Researcher: The target is a DUF2911 domain-containing protein, possibly just one domain, and the site consists mostly of loops. Our binder is a nanobody, numbered sequentially rather than by an antibody scheme.

Target: MKTLARCTLLALAFATALPAIAQDAPMTDHGKSVNGKPLASPAATAEATLDGKTITIKYNSPRMRGRKIMGDLVPYGKEWRTGANPATILITPVDLKIGDLTVPAGTYTLFTLPSAGEWQFIVSKKTGEWGIPYPAGSDFGRTPMMKRELSSPLEDMTIAFEHTEGNKTQLHVKWETTDVYVPVVAQ

Starting nanobody: QVQLVESGGGLVQAGGSLRLSCAASGFTLSGYVQAWYRQAPGKEREWVAAIIGSGGNTRYADSVKGRFTISRDNAKNTVYLQMNSLKPEDTAVYYCNVIDPLDDFGKIKYWGQGTQVTVSA

Predicted complex (target, then binder):
């Protein structure tokens, strides 16, 4: 804190306009370290192979670290970049049906809309995003997610493909005791 | 665009109280960390208090525990610092800031311009 406080006065002008280091960092790389230290939210990748075609999710995986997450650190009713650091990226070489959405092959940014009830899965056309502020007007579409409760809290936010069979899978976002998911079908 | 505006500073006698406000515009405070820092003349900026998440999780520097209370009114998009039993060593410019708790890189960090608190003996 003391070191950040001393540098913050000079960096405030850069942070309000454009931080010199952060502006040039790859927004889609999700990184491996910052200032020579490991990330608190390490980079992670989830993959599924659907009829020989690999679907990829790239994100940073935050940890609970004794914090209350759902409805608190991750507010309900506000779009969330579904991870830490740069927003979560979906890469697909094939058209996908994700819930009610037909999503063409390409690269997208994933958001969710957390809720005490039903969450929304959001596919955004705006890429290279930090995800704050939310890039309103760039939605490809939104679809409801199913939700279940995990039997014990998951410390690391985890995106995973589950129940993969042929051209079908489920895309899960899990953290704390929340597991939200959507069906995904390669077209 | 994001602005943080501190207010409520002023001159007060030792033992007195002040309430500082930090009003945010351009984004919603919920889902972020809000903190108060202070900087006395010729000294380094030091952390004072933080409020995390829904507002029930607060942290304080040892020098202010039991005397200062941080709070947030989400409807007014404003964070407060209630300062009681003020001492001359509390004299400083007080700054609020907002930090993304899911940000290792410091990409989302906003500061106010500060408000002066002067505590006379």
């Amino acid at each position: 804190m003391k070191t950040l406080a001393r540098c913050t006065l000079l960096a405030l002008a850069f942070a309000t306009a454009l931080p010199a280091i952060a502006q040039d960092a790859p927004m889609t790389d999700h990184g491996k370290s910052v200032n020579g230290k490991p990330l608190a939210s390490p980079a992670a990748t989830a993959e599924a192979t659907l009829d020989g075609k690999t679907i990829t999710i790239k994100y940073n995986s935050p940890r609970m670290r004794g914090r209350k997450i759902m409805g608190d650190l991750v507010p309900y009713g506000k779009e969330w970049r579904t991870g830490a650091n740069p927003a979560t990226i979906l890469i697909t070489p094939v058209d996908l049906k994700i819930g009610d959405l037909t999503v063409p092959a390409g690269t997208y940014t994933l958001f969710t809309l957390p809720s005490a009830g039903e969450w929304q899965f959001i596919v955004s056309k705006k890429t290279g995003e930090w995800g704050i502020p939310y890039p309103a007007g760039s939605d490809f579409g939104r679809t409801p997610m199913m939700k279940r409760e995990l039997s014990s809290p998951l410390e690391d936010m985890t995106i995973a493909f589950e129940h993969t069979e042929g051209n079908k899978t489920q895309l899960h976002v899990k953290w704390e005791t929340t597991d939200v998911y959507v069906p995904v079908v390669a077209q | 665009q994001v602005q943080l505006v501190e207010s409520g500073g002023g001159l007060v006698q030792a033992g007195g109280s002040l309430r500082l406000s930090c009003a945010a515009s351009g984004f919603t405070l919920s889902g972020y960390v809000q903190a108060w820092y202070r900087q006395a003349p010729g000294k380094e900026r030091e952390w004072v208090a933080a409020i995390i998440g829904s507002g029930g999780n607060t942290r304080y520097a040892d020098s202010v525990k039991g005397r200062f209370t941080i709070s947030r009114d989400n409807a007014k998009n404003t964070v407060y610092l209630q300062m009681n039993s003020l001492k001359p060593e509390d004299t400083a410019v007080y700054y609020c800031n907002v930090i993304d708790p899911l940000d290792d890189f410091g990409k989302i960090k906003y500061w106010g311009q500060g408000t002066q608190v002067t505590v006379s003996a």

Modeller: Structures and binding changes are computed, not measured, reflecting how a prediction model rates each variant's interface. Initially, CDR3 makes most contacts: binder Asp100 pairs with target Arg81, while binder Leu102 and Phe105 rest on largely nonpolar patches.

Researcher: What does Lys107→Arg do in the binder's CDR3?

Modeller: It is computed to be strongly unfavorable. Lysine lies against target Trp130, whereas the arginine variant cannot be placed reliably. Charge is preserved, so the broader guanidinium group may be the problem.

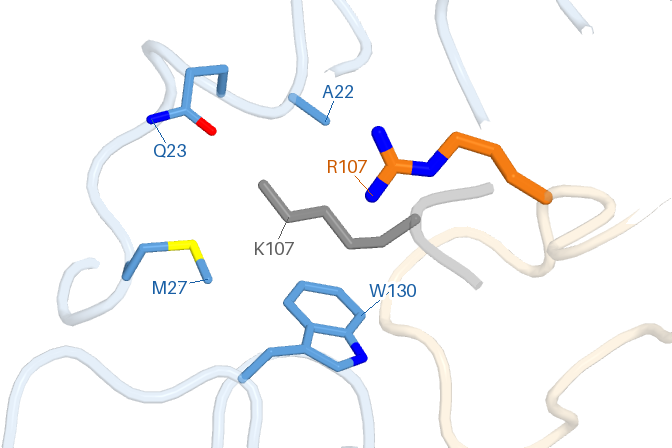
Lys107→Arg overlaid on the earlier pose near target Met27 and Trp130, with the old side chain gray, the new orange and target residues blue. Throughout, dashed lines are the polar contacts of just the one model drawn; a bond that most other predictions lack is treated as absent in the text.

Researcher: And Lys107→Ser/Lys109→Asp?

Modeller: That pair is computed to be neutral, so the starting design remains the current lead. Serine still meets target Trp130, suggesting that contact needs no positive charge. Binder position 109 only grazes the target before and after, and a shifted pose brings binder Thr28 against target Lys78.

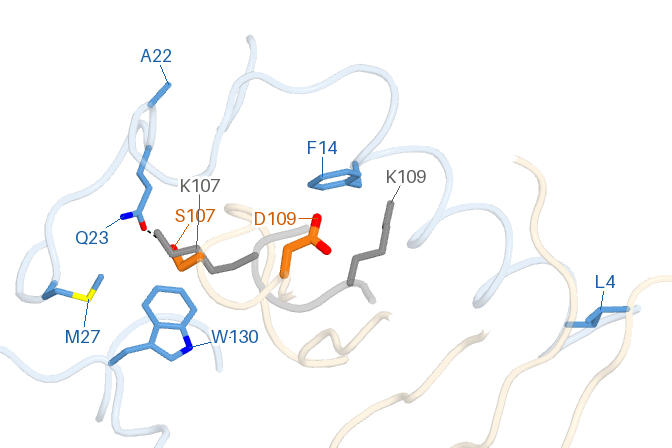
Lys107→Ser/Lys109→Asp with target Leu4, Phe14 and Trp130.

Researcher: What about Asp100→Val?

Modeller: The computed effect is very unfavorable. Valine cannot form aspartate's salt bridge to target Arg81, and no dependable pose emerges. That charge pair probably anchors CDR3.

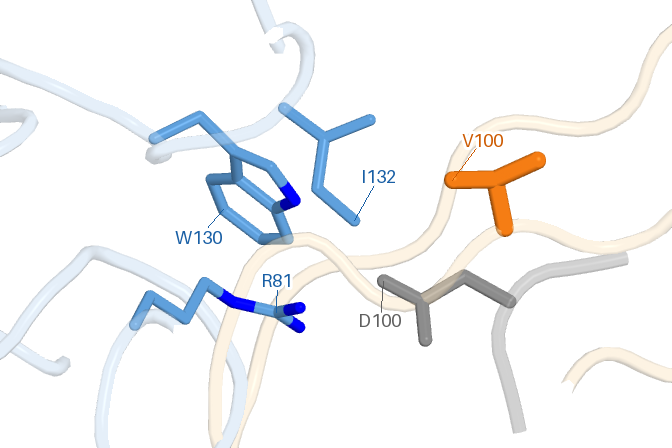
Asp100→Val overlaid on the earlier pose beside target Arg81, Trp130 and Ile132.

Researcher: How does Leu102→Phe fare?

Modeller: It is computed to be favorable and becomes the current lead. Leucine touches target Pro62, Trp80 and Ala84. As the pose adjusts, phenylalanine trades Trp80 for Leu73, Val74 and Trp175, keeping its backbone hydrogen bonds to target Arg81 and Asn85. The larger ring seems to fill this hydrophobic pocket better.

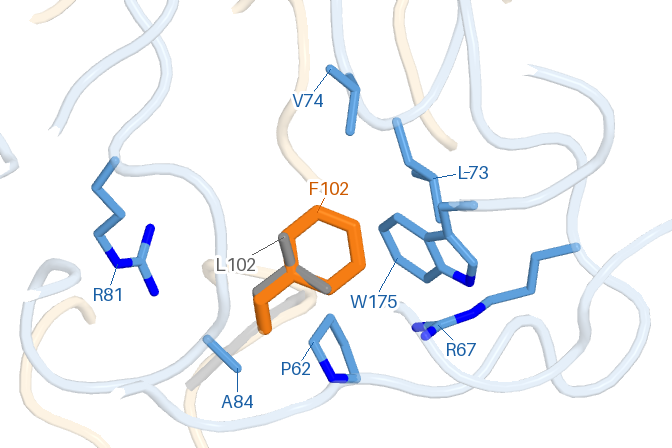
Leu102→Phe among target Pro62, Leu73, Val74, Ala84 and Trp175.

Researcher: What comes of Ile99→Tyr/Phe105→Tyr, also in CDR3?

Modeller: Together they are computed to be favorable, and both carry forward. Neither residue at 99 contacts the target consistently, and Tyr105 keeps phenylalanine's target partners: Ala25, Pro26, Val34, Leu39, Asn85 and Trp130. The pose moves, and binder Pro101 loses its backbone hydrogen bond to target Arg67. These contacts don't explain the gain, and neither substitution can be credited alone.

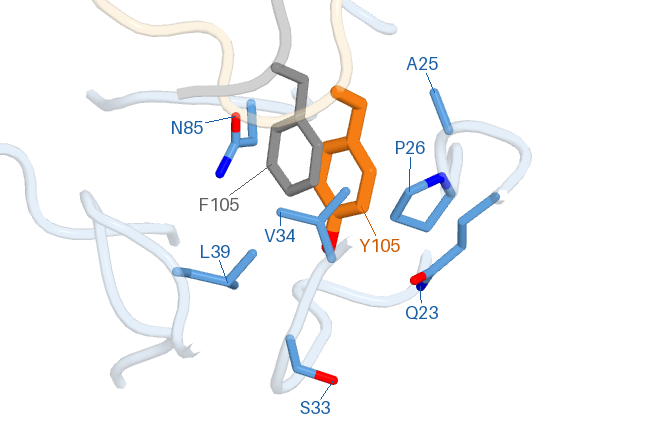
Phe105→Tyr with target Ala25, Pro26, Val34, Leu39 and Asn85.

Researcher: And Tyr105→Asp?

Modeller: This is computed to be highly unfavorable. The ring's broad contact shrinks to a brush with target Val34 and Asn85. The binder shifts, its Asp104 gaining contact with target Ser41 but its Ile108 leaving target Ile132. A short, charged side chain appears ill suited to this mostly nonpolar patch.

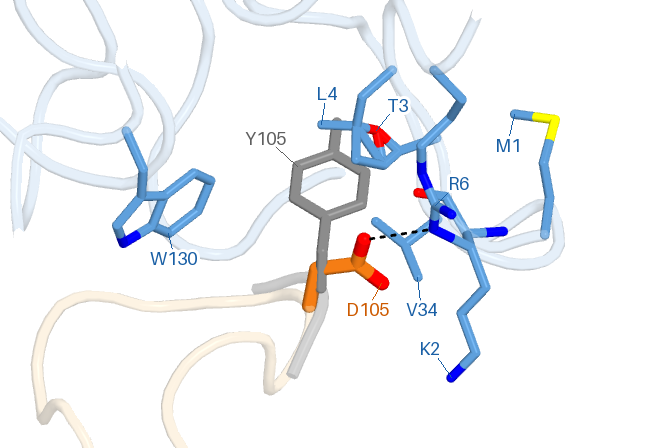
Tyr105→Asp with target Val34 and Trp130.

Researcher: What happens with Phe102→Tyr/Tyr105→Leu?

Modeller: The variant is computed to be strongly unfavorable. It has no trustworthy pose to compare. A hydroxyl might be costly in the pocket by target Leu73 and Trp175, or leucine might cover the Val34 patch poorly; the effects cannot be separated.

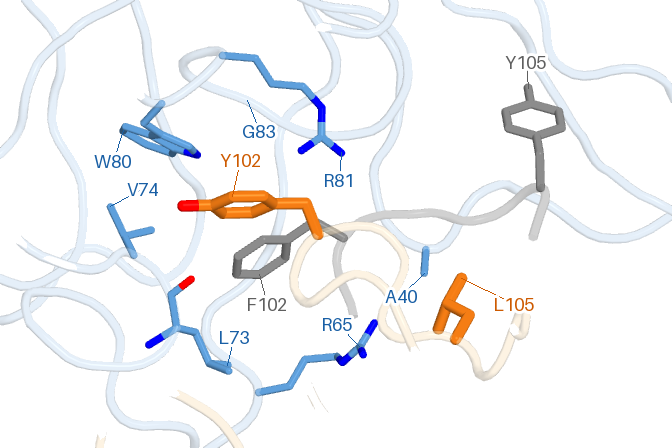
Phe102→Tyr/Tyr105→Leu overlaid on the earlier pose, with target Leu73, Val74, Trp80 and Arg81.

Researcher: How about Ser54→Tyr/Asp103→Trp, spanning CDR2 and CDR3?

Modeller: That too is computed to be very unfavorable. In the current lead, Ser54 hydrogen-bonds to the backbone of target Gly71 and Asp72, and Asp103 leans on target Trp130. The variant's placement is uncertain, though either bulky ring could plausibly crowd these close contacts.

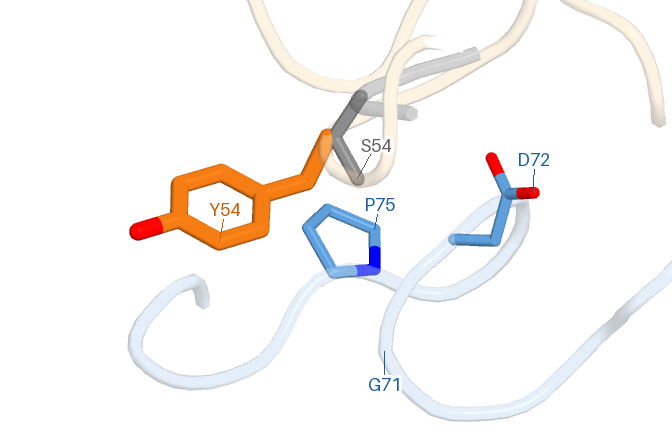
Ser54→Tyr beside target Gly71, Asp72 and Pro75.

Researcher: And Phe102→Leu/Tyr105→Asp?

Modeller: By a wide margin, it is computed to be unfavorable. Leucine keeps the backbone hydrogen bonds but swaps target Trp175 for Trp80, while Asp105 retains only target Val34. New hydrogen bonds elsewhere in the altered pose apparently fail to compensate, consistent with the result for Asp105 alone.

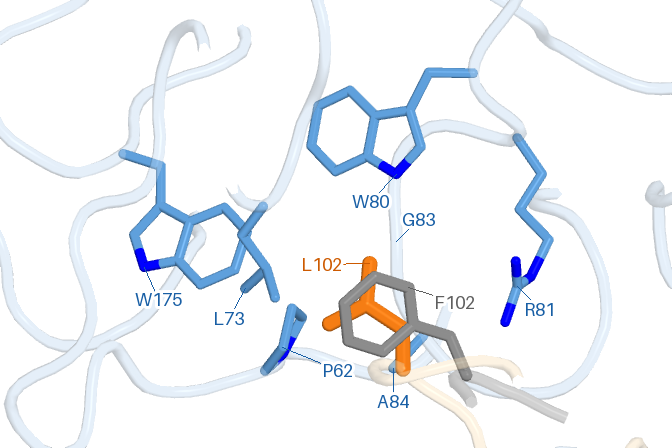
Phe102→Leu among target Pro62, Leu73, Trp80 and Trp175.

Researcher: What does Thr28→Tyr/Ser54→Asn do, in CDR1 and CDR2?

Modeller: Its computed effect is strongly unfavorable. Either residue at 28 merely skims target Lys78. Asn54 keeps a backbone hydrogen bond to target Asp72 but loses serine's bonds to the target backbone, and binder Gly55 lets go of Asp72 as the pose changes. This suggests that serine's small size suits the turn, although the pair doesn't isolate it.

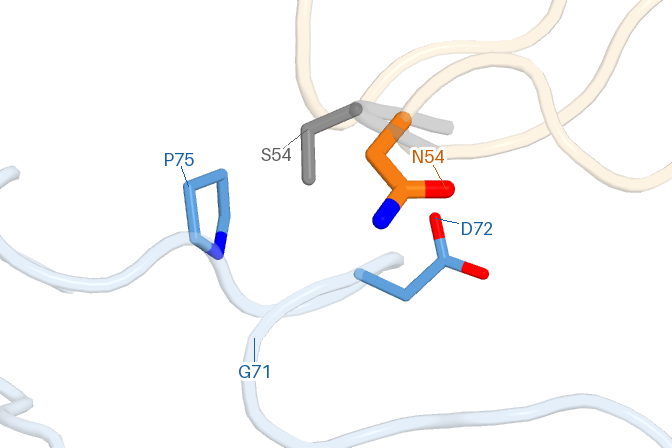
Ser54→Asn beside target Gly71, Asp72 and Pro75.

Researcher: What about Asp100→Glu/Tyr105→Lys?

Modeller: It is computed to be unfavorable. Glutamate preserves the salt bridge to target Arg81 and adds contact with Ile132, which binder Tyr32 loses. Lys105 hydrogen-bonds to target Asp29's backbone but keeps only Trp130 among the ring's partners. Lost aromatic packing is a plausible cause, though glutamate may contribute.

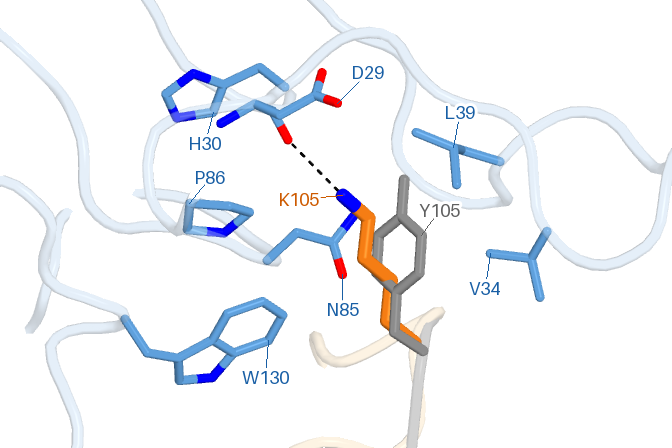
Tyr105→Lys with target Asp29, Val34, Leu39 and Trp130.

Researcher: And Phe102→Leu by itself?

Modeller: The reversal is computed to be unfavorable, so Phe102 stays. Leucine maintains the backbone hydrogen bonds but no longer reaches target Leu73 or Trp175, supporting the idea that filling the pocket matters.

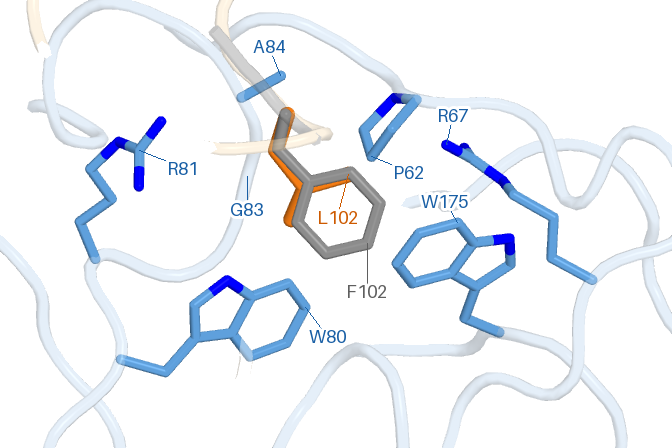
Phe102→Leu with target Pro62, Ala84 and Trp175.

Researcher: How does Ser30→Glu/Gly55→Gln fare, in CDR1 and CDR2?

Modeller: This variant is computed to be favorable and becomes the current lead. Position 30 stays at the fringe, near target Lys78. Gln55 retains glycine's backbone hydrogen bond to target Asp72, and now also rests against it and hydrogen-bonds to target Gly71's backbone. That extra hold may explain the gain, but Glu30 could share in it.

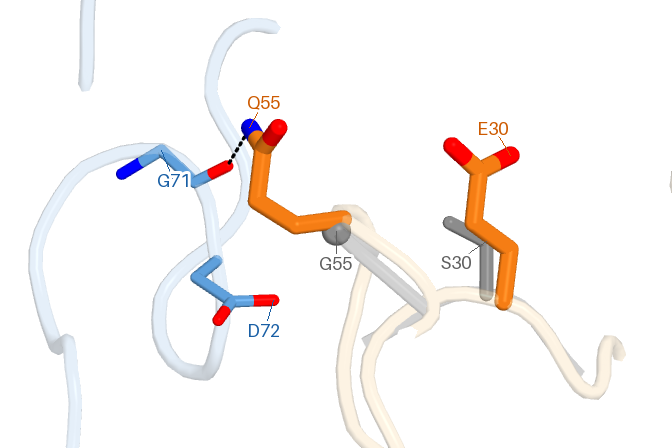
Ser30→Glu/Gly55→Gln with target Gly71 and Asp72.

Researcher: What follows from Tyr99→Asp/Asp103→Glu?

Modeller: The pair is computed to be highly unfavorable. Position 99 still has no lasting target contact, and Glu103 touches target Asn85 as well as Trp130. However, the pose shifts, and binder Phe102 exchanges its backbone hydrogen bonds with target Arg81 and Asn85 for one with Ser41. Either substitution may be unseating CDR3.

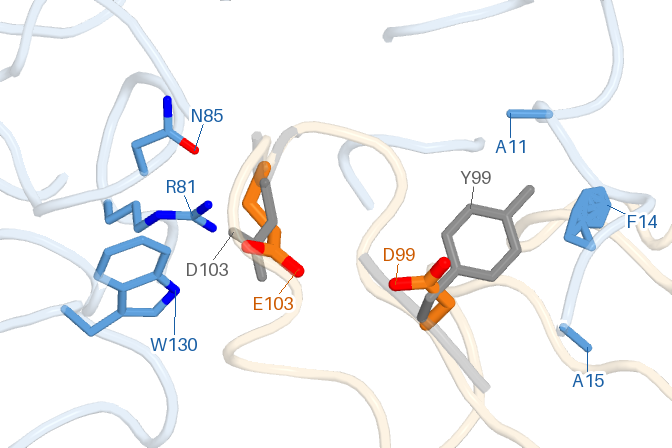
Tyr99→Asp/Asp103→Glu with target Arg81, Asn85 and Trp130.

Researcher: And Tyr32→Phe/Gly53→Phe, in CDR1 and CDR2?

Modeller: It is computed to be strongly unfavorable. Phe32 still touches target Ile132 but, lacking the hydroxyl, loses the hydrogen bond to Lys78. Gly53 lightly brushes target Asp72 and Leu73, whereas Phe53 finds no stable partner. Binder Ser54 loses its hydrogen bonds to target Asp72 as binder Ile52 and Asn57 move in. Both the missing hydroxyl and the displaced CDR2 could matter.

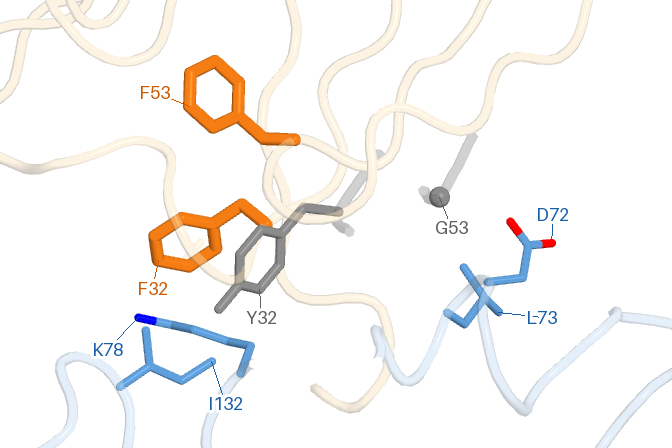
Tyr32→Phe/Gly53→Phe with target Asp72, Leu73, Lys78 and Ile132.

Researcher: Which design comes out best overall?

Modeller: The one carrying Ser30→Glu/Gly55→Gln/Ile99→Tyr/Leu102→Phe/Phe105→Tyr. It is computed to be far more favorable than the start, with a confidently predicted interface.

Its sequence: QVQLVESGGGLVQAGGSLRLSCAASGFTLEGYVQAWYRQAPGKEREWVAAIIGSQGNTRYADSVKGRFTISRDNAKNTVYLQMNSLKPEDTAVYYCNVYDPFDDYGKIKYWGQGTQVTVSA

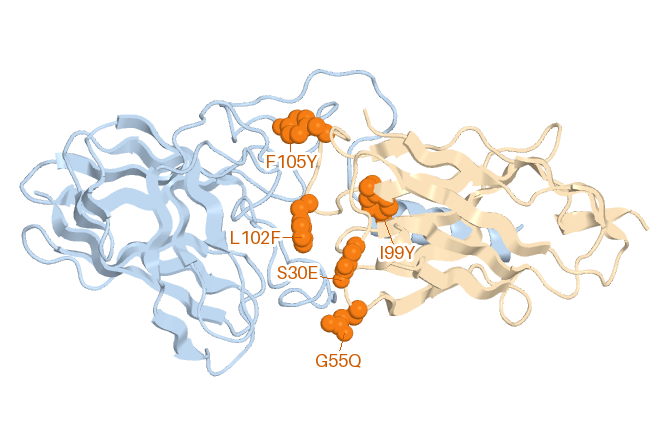
The final complex, with the target pale blue, the binder pale orange and side chains that differ from the start as orange spheres.

Researcher: So what does this target want from a binder?

Modeller: The predictions favor a CDR3 with aspartate at 100 facing target Arg81, phenylalanine at 102 in the pocket by target Leu73 and Trp175, and an aromatic ring at 105 across target Val34, Leu39 and Trp130. Backbone hydrogen bonds from binder 102 and a polar network around binder Asp104 support that loop.

Outside CDR3, they favor binder Ser54 and Gln55 hydrogen-bonding to the target's Gly71–Asp72 loop, and binder Tyr32 reaching target Lys78, although that evidence comes from paired substitutions. They disfavor valine at 100, aspartate at 105 and arginine at 107 and, less certainly, lysine at 105 or extra bulk at 53 and 54.